The site on this bacterial endoribonuclease poses a mixed chemical problem. Its loops set acidic side chains beside a proline-glycine-proline stretch, with a tyrosine and a strand isoleucine nearby, so a binder has to accommodate charged and nonpolar groups in one patch.

Target sequence: MQKEIVYSDRAPEPGPYSQAIKYGNLVFVSGQTSDDPVTHEPVKDSVASQTQRILTHIQYILEAAGSGLEKVLKVNVYLSEWEHKKEMNTVYQKFFPHDPPARIAMAVKGLDAGLDVEIDCIAGC

Starting design, a helical minibinder of 64 residues: GLQAYMESLSPKKQVAFYIAEAEKRLGRPLTPDERSRVRMAVYAAIEKKLTVEQARRLIREALQ

In silico complex, binder last:
């Protein structure tokens, strides 16, 4: 069984890593931040808007892997400030309205380009 | 020139440039595996401060 490199042109270009790896029935999605998928530049607007953009990118990457948000098993959320969690959750709930995945959320010392939210996940397929 | 222009681009934009160039040369889209090989070649070229022509050679080798 070999890992498969997953790529979606609807999500931002990754760095020296893959957007996701598919291995067997599992998909491992790299940390997504609030980048514009066309310009590949960071967009530091509201926490809600950053979260919306991130979860949309994850959705596209999962679809390219033959998966979907409904198959997400575990989510990790990284925040620049703990106070952002409430606003992040208002958007998160719209993407995971039923049978939500396992999750951890934490505040970290900093995120790339000074952004406020980063999210990765593991999904079935 | 081209070298100075490329050096002004972020690494992700350099990757995009070289992928577009390779796709035009091959007349088809690159597969996810091929894109990954080009991406890694570009990051290696950036780290080693290679010229555009040296990066192109590394990319062609990565796509064989």
């Amino acid at each position: 069984m070999q890992k498969e490199i997953v790529y979606s042109d609807r999500a931002p270009e990754p760095g020296p890593y893959s957007q996701a790896i598919k291995y067997g029935n599992l998909v491992f999605v790299s940390g997504q931040t609030s980048d514009d998928p066309v310009t590949h530049e960071p967009v530091k607007d509201s926490v809600a808007s950053q979260t919306q953009r991130i979860l949309t990118h994850i959705q596209y990457i999962l679809e390219a892997a033959g998966s979907g948000l409904e198959k997400v098993l575990k989510v990790n959320v990284y925040l620049s400030e703990w106070e952002h969690k409430k606003e992040m959750n208002t958007v998160y709930q719209k993407f995971f309205p039923h049978d939500p995945p396992a999750r951890i959320a934490m505040a970290v010392k900093g995120l790339d380009a000074g952004l406020d939210v980063e999210i990765d996940c593991i999904a079935g397929c | 020139g081209l070298q100075a222009y490329m050096e002004s681009l972020s690494p992700k934009k350099q990757v995009a440039f070289y992928i577009a160039e390779a796709e035009k040369r091959l007349g088809r889209p690159l597969t996810p595996d091929e894109r990954s090989r080009v991406r890694m070649a570009v990051y290696a070229a950036i780290e080693k401060k290679l010229t555009v022509e040296q990066a192109r050679r590394l990319i062609r080798e990565a796509l064989q």

All structures and binding changes here are computed predictions, unconfirmed by measurement.

At the start, the binder's second helix presents Lys12 to target Glu13 and Asp35, and Lys13 to target Glu41. Its third helix runs from target Ile5 and Tyr7 past Glu13 to Pro16. Each step modifies the current lead, which is initially the starting design.

## Step 1: positions 13 and 43

The predicted outcome for lysine 13 to arginine with tyrosine 43 to tryptophan, compared with the starting design, is a gain in binding. In helix 2, position 13 trades a salt bridge with target Glu41 for a hydrogen bond to the backbone of target Thr39. In helix 3, Trp43 lies against target Gly15 and Pro16 as the tyrosine did, and its broader ring may cover them better. Binder Lys12 also picks up contact with target Pro14. Neither swap can be credited alone, and both carry forward.

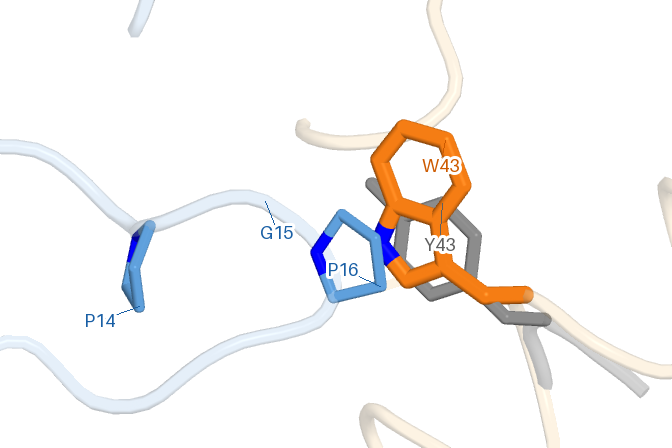
Tyrosine 43 to tryptophan, with the old side chain gray, the new one orange, and target Pro14, Gly15 and Pro16 blue. The close-ups each come from a single predicted structure, whose polar contacts are dashed; the text counts only contacts that most of the models share.

## Step 2: positions 12 and 39

With lysine 12 to aspartate and arginine 39 to valine, the binder is predicted to bind far less tightly. In the current lead, Lys12 forms a salt bridge with target Asp35, hydrogen-bonds to the Glu13 backbone, and rests against Glu13, Pro14 and His40. Binder Arg39, in helix 3, pairs with target Glu13 and contacts Pro14. The variant cannot be placed reliably on the target. Removing positive charges and adding a negative one probably suits this acidic surface poorly, though each swap's share is unknown.

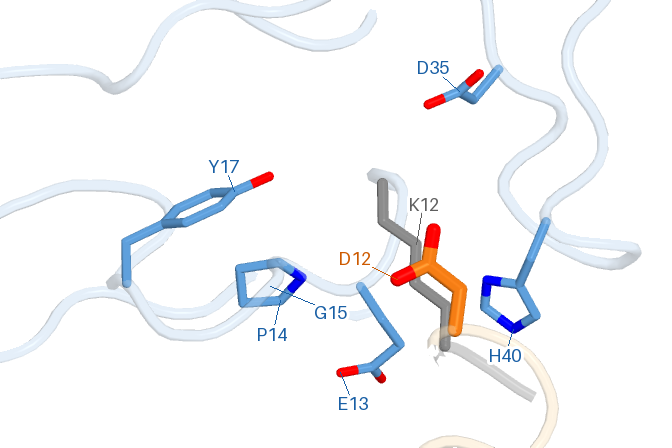
Lysine 12 to aspartate, near target Glu13, Pro14, Asp35 and His40.

## Step 3: position 12

The lysine 12 to leucine variant is a worse predicted binder than the current lead. Leucine still touches target Glu13 but cannot supply the backbone hydrogen bond or the Asp35 salt bridge, and it no longer meets Pro14 or His40. Binder Pro32 also loses contact with target Ile5. A hydrocarbon chain apparently does only part of lysine's job.

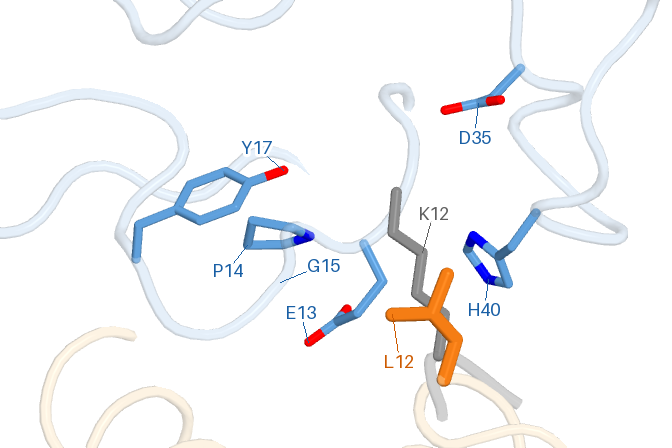
Lysine 12 to leucine, with target Glu13, Pro14, Asp35 and His40.

## Step 4: positions 12 and 19

Applied to the current lead, lysine 12 to isoleucine with isoleucine 19 to glutamate strongly disfavors modelled binding. No dependable bound arrangement emerges. Ile12 lacks the amine that engages target Asp35 and Glu13, while Glu19 puts an acid where helix 2 grazes target Glu13. Lost attraction and new repulsion are both plausible, and this step cannot separate them.

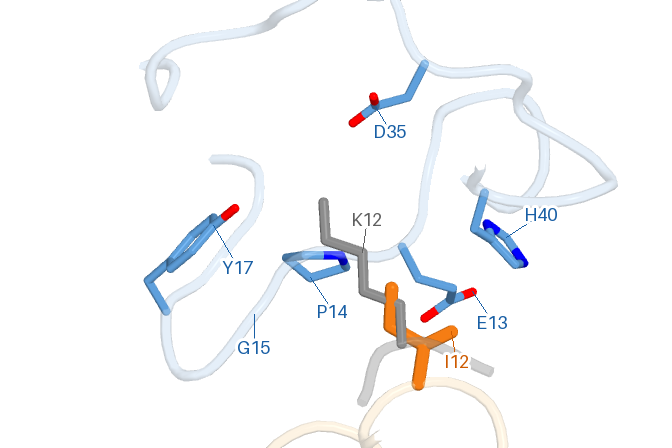
Lysine 12 to isoleucine, beside target Glu13, Asp35 and His40.

## Step 5: position 39

Given arginine 39 to histidine, binding is expected to be greatly diminished. Arginine reaches the carboxylate of target Glu13 while lying against Pro14, whereas the variant's placement is uncertain. Histidine is shorter and mostly uncharged at neutral pH, so it probably cannot sustain that salt bridge.

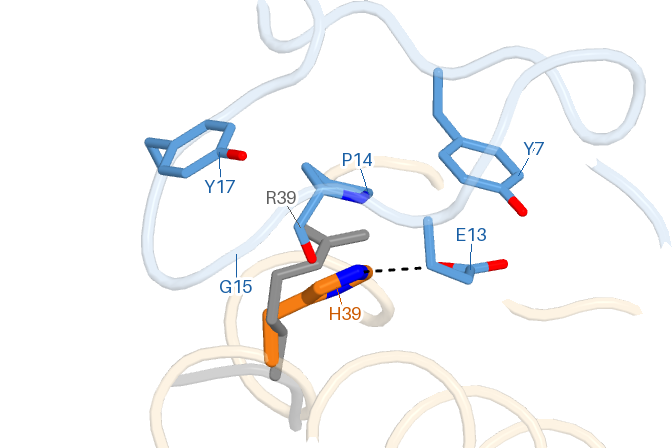
Arginine 39 to histidine, near target Tyr7, Glu13 and Pro14.

## Step 6: position 19

Isoleucine 19 to valine: a better binder, by prediction. Isoleucine only brushes target Glu13, and valine, one carbon smaller, makes no persistent contact with the target. The contacts do not explain the gain. Val19 joins Arg13 and Trp43 in the current lead.

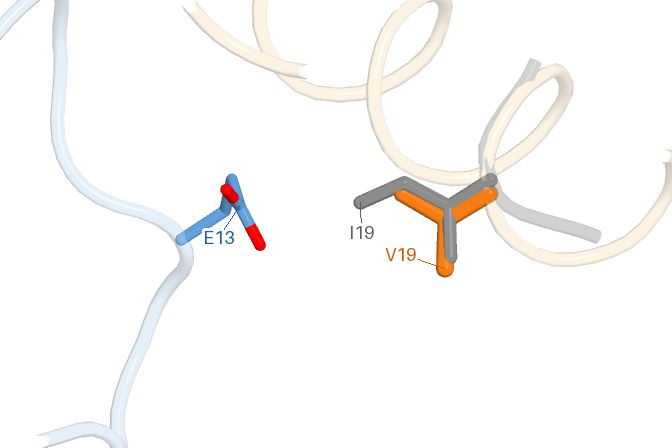
Isoleucine 19 to valine, with target Glu13.

## Step 7: position 10

The computed binding outcome for serine 10 to lysine, against the current lead, is roughly a wash. This binder loop residue exchanges a hydrogen bond to target Glu41 for a salt bridge with it. The cost of ordering and desolvating a flexible lysine may offset the added attraction. Ser10 stays.

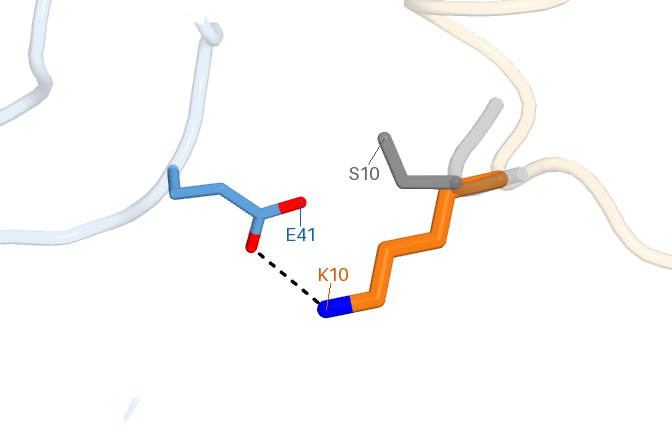
Serine 10 to lysine, beside target Glu41.

## Step 8: position 15

With valine 15 to lysine, the modelled binder appears to bind much less tightly. Val15 sits against target Glu13 from helix 2, and the variant has no trustworthy position on the target. Lysine may be too long or too polar for this space, even with an acid nearby. Val15 stays.

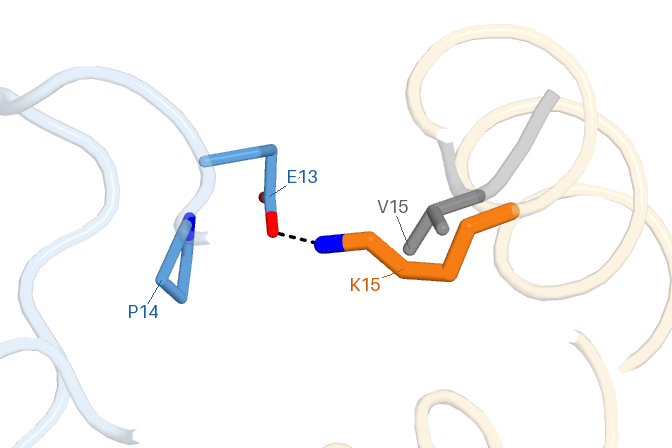
Valine 15 to lysine, with target Glu13 and Pro14.

## Step 9: position 43

The tryptophan 43 to glutamine variant is predicted to be a far worse binder than the current lead. Tryptophan covers target Gly15 and Pro16, but the variant's pose is too uncertain to assign contacts. Glycine's exposed backbone and proline's ring suit a flat aromatic face, which a flexible polar amide probably cannot replace.

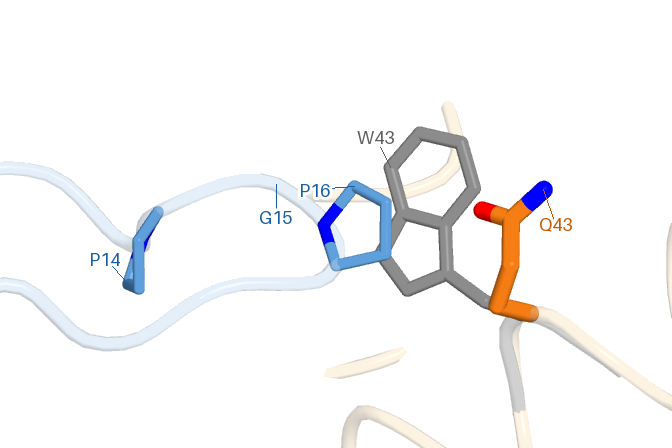
Tryptophan 43 to glutamine, laid onto the earlier design's pose, with target Pro14, Gly15 and Pro16.

## Step 10: position 39

Applied alone to the current lead, arginine 39 to valine heavily disfavors predicted binding. The complex cannot be modelled with confidence, and valine has neither the charge nor the reach to pair with target Glu13. This swap from step 2 is therefore damaging even with binder Lys12 intact.

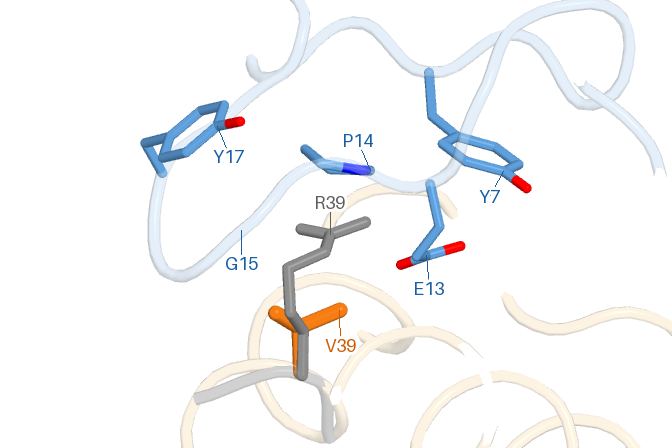
Arginine 39 to valine, near target Tyr7, Glu13 and Pro14.

## Step 11: position 36

Given serine 36 to alanine, expected binding is essentially unaltered. Either residue contacts target Ile5 from helix 3, which suggests that the hydroxyl adds little against this nonpolar side chain. The current lead keeps Ser36.

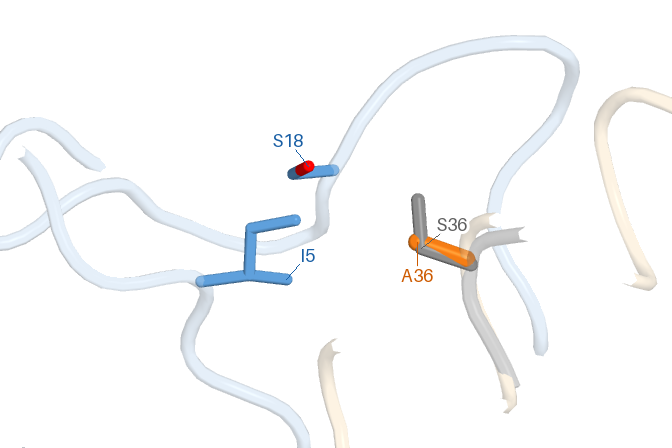
Serine 36 to alanine, with target Ile5 and Ser18.

## Step 12: position 43

Tryptophan 43 to leucine: a much worse predicted binder. Leucine keeps the contact with target Pro16 but leaves Gly15 uncovered. Taken with the glutamine result, this suggests that the position needs a broad ring, and that hydrophobicity alone is insufficient. Trp43 stays.

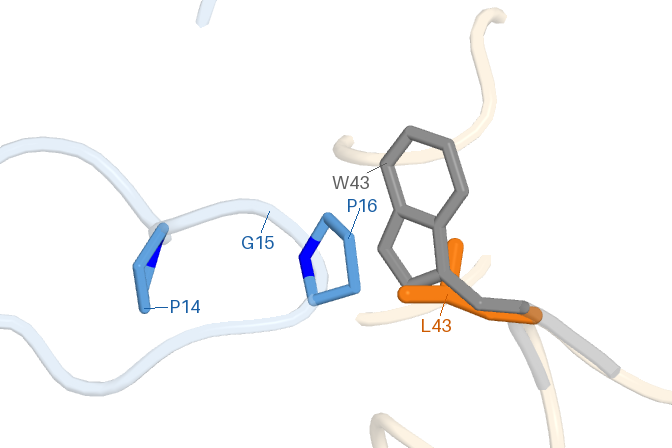
Tryptophan 43 to leucine, beside target Pro14, Gly15 and Pro16.

## Step 13: position 35

For arginine 35 to lysine, the predicted binding outcome relative to the current lead is a loss. From helix 3, Arg35 leans on target Tyr7, hydrogen-bonds to it, and forms a salt bridge with target Glu13. Lysine retains only the packing against Tyr7. Since the charge is unchanged, arginine's reach and planar spread of hydrogen-bond donors are the likely difference.

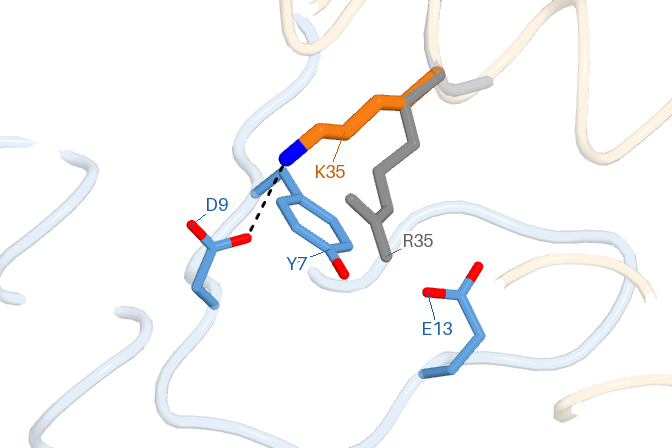
Arginine 35 to lysine, with target Tyr7, Asp9 and Glu13.

## Step 14: position 16

With alanine 16 to valine, the binder is predicted to hold the target more tightly. Alanine, in helix 2, scarcely reaches target His40, whereas valine settles against both His40 and Glu13. The added methyl groups seem to fill a small gap. Val16 enters the current lead.

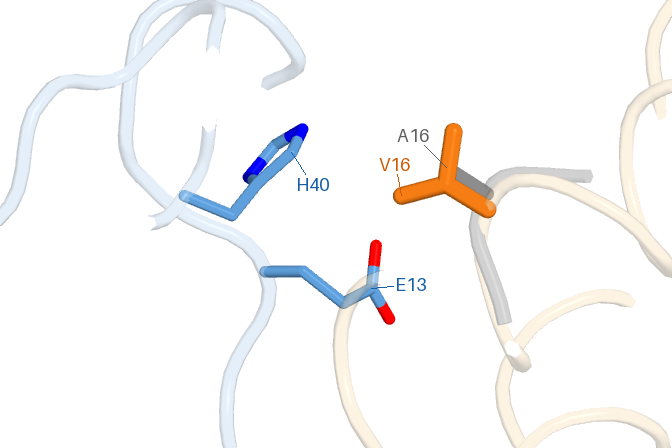
Alanine 16 to valine, with target Glu13 and His40.

## Step 15: position 16

The valine 16 to tyrosine variant is computed to be a far worse binder than the current lead. Tyrosine contacts target His40 but loses Glu13. The space seems to suit a side chain larger than alanine yet more compact than this aromatic ring, and Val16 stays.

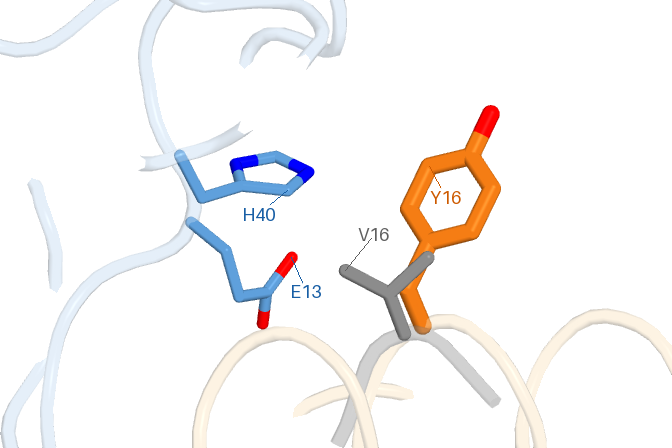
Valine 16 to tyrosine, beside target Glu13 and His40.

## Step 16: positions 39 and 43

In the current lead, arginine 39 to isoleucine with tryptophan 43 to tyrosine sharply disfavors modelled binding. Ile39 still meets target Pro14 but gives up the Glu13 salt bridge, while Tyr43 keeps target Gly15 and Pro16. Binder Lys12 shifts its packing from target Pro14 to His40. The earlier swaps at 39 make the missing salt bridge a likely cause, though the smaller ring at 43 may contribute.

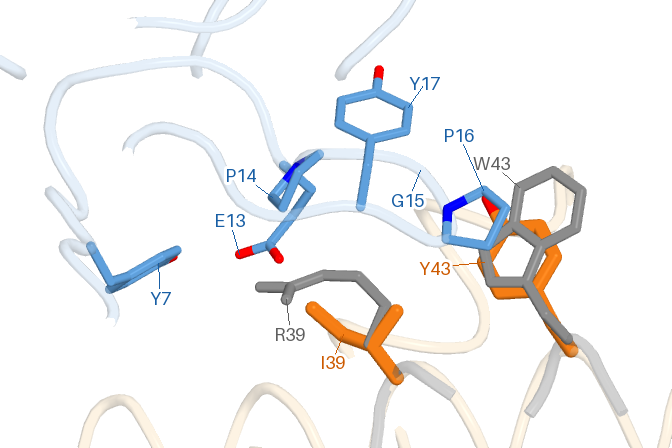
Arginine 39 to isoleucine and tryptophan 43 to tyrosine, with target Glu13, Pro14, Gly15 and Pro16.

## Step 17: position 36

Given serine 36 to alanine, now alongside binder Val16, predicted binding is again about the same. Contact with target Ile5 persists, so the hydroxyl still looks dispensable. The swap is not carried forward.

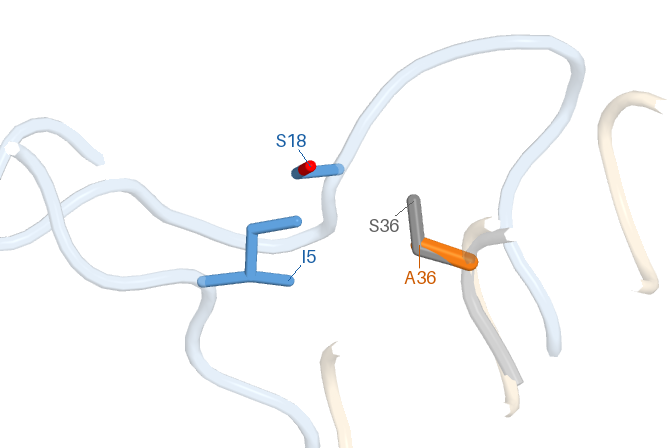
Serine 36 to alanine, beside target Ile5 and Ser18.

## What this target wants

The best design is the lead from step 14, which carries Arg13, Val16, Val19 and Trp43. Its predicted binding is far better than the start's, and its interface is modelled with confidence.

Final sequence: GLQAYMESLSPKRQVVFYVAEAEKRLGRPLTPDERSRVRMAVWAAIEKKLTVEQARRLIREALQ

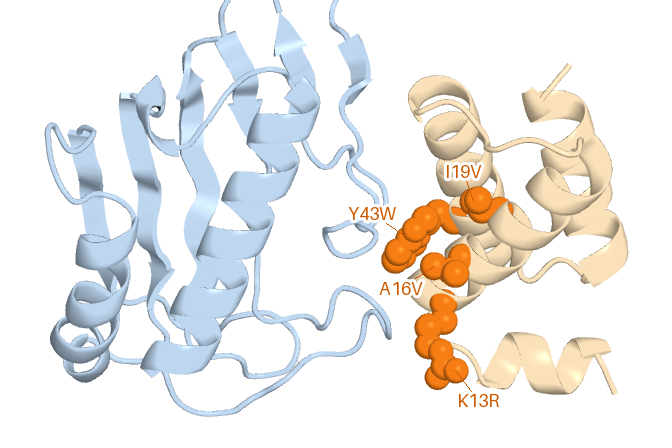
The final complex, with the target pale blue, the binder pale orange, and side chains that differ from the start as orange spheres.

The predictions favor precisely placed positive groups around target Glu13. Binder Arg35 and Arg39 pair with its carboxylate, Arg35 also engages target Tyr7, and binder Lys12 links the Glu13 backbone to target Asp35. Compact valines at binder positions 15 and 16 pack against the same glutamate, with Val16 also meeting target His40. Valine is preferred to isoleucine at 19 for reasons the contacts leave open.

Over target Gly15 and Pro16, the predictions favor a broad aromatic ring at binder position 43, tryptophan in the best design. Binder Met40 contacts target Pro16, and Pro32 contacts target Ile5 and Tyr7, but neither is varied. Binder Arg13 pairs with target Glu41 in the final model, though its own contribution is never isolated. Position 10 tolerates serine or lysine, and position 36 serine or alanine.

The predictions argue against replacing Lys12 with a nonpolar or acidic residue, shortening the arginines at 35 and 39, or removing the ring at 43. They also disfavor lysine at 15 and tyrosine at 16, so neither extra positive charge nor extra bulk can be assumed to help at this site.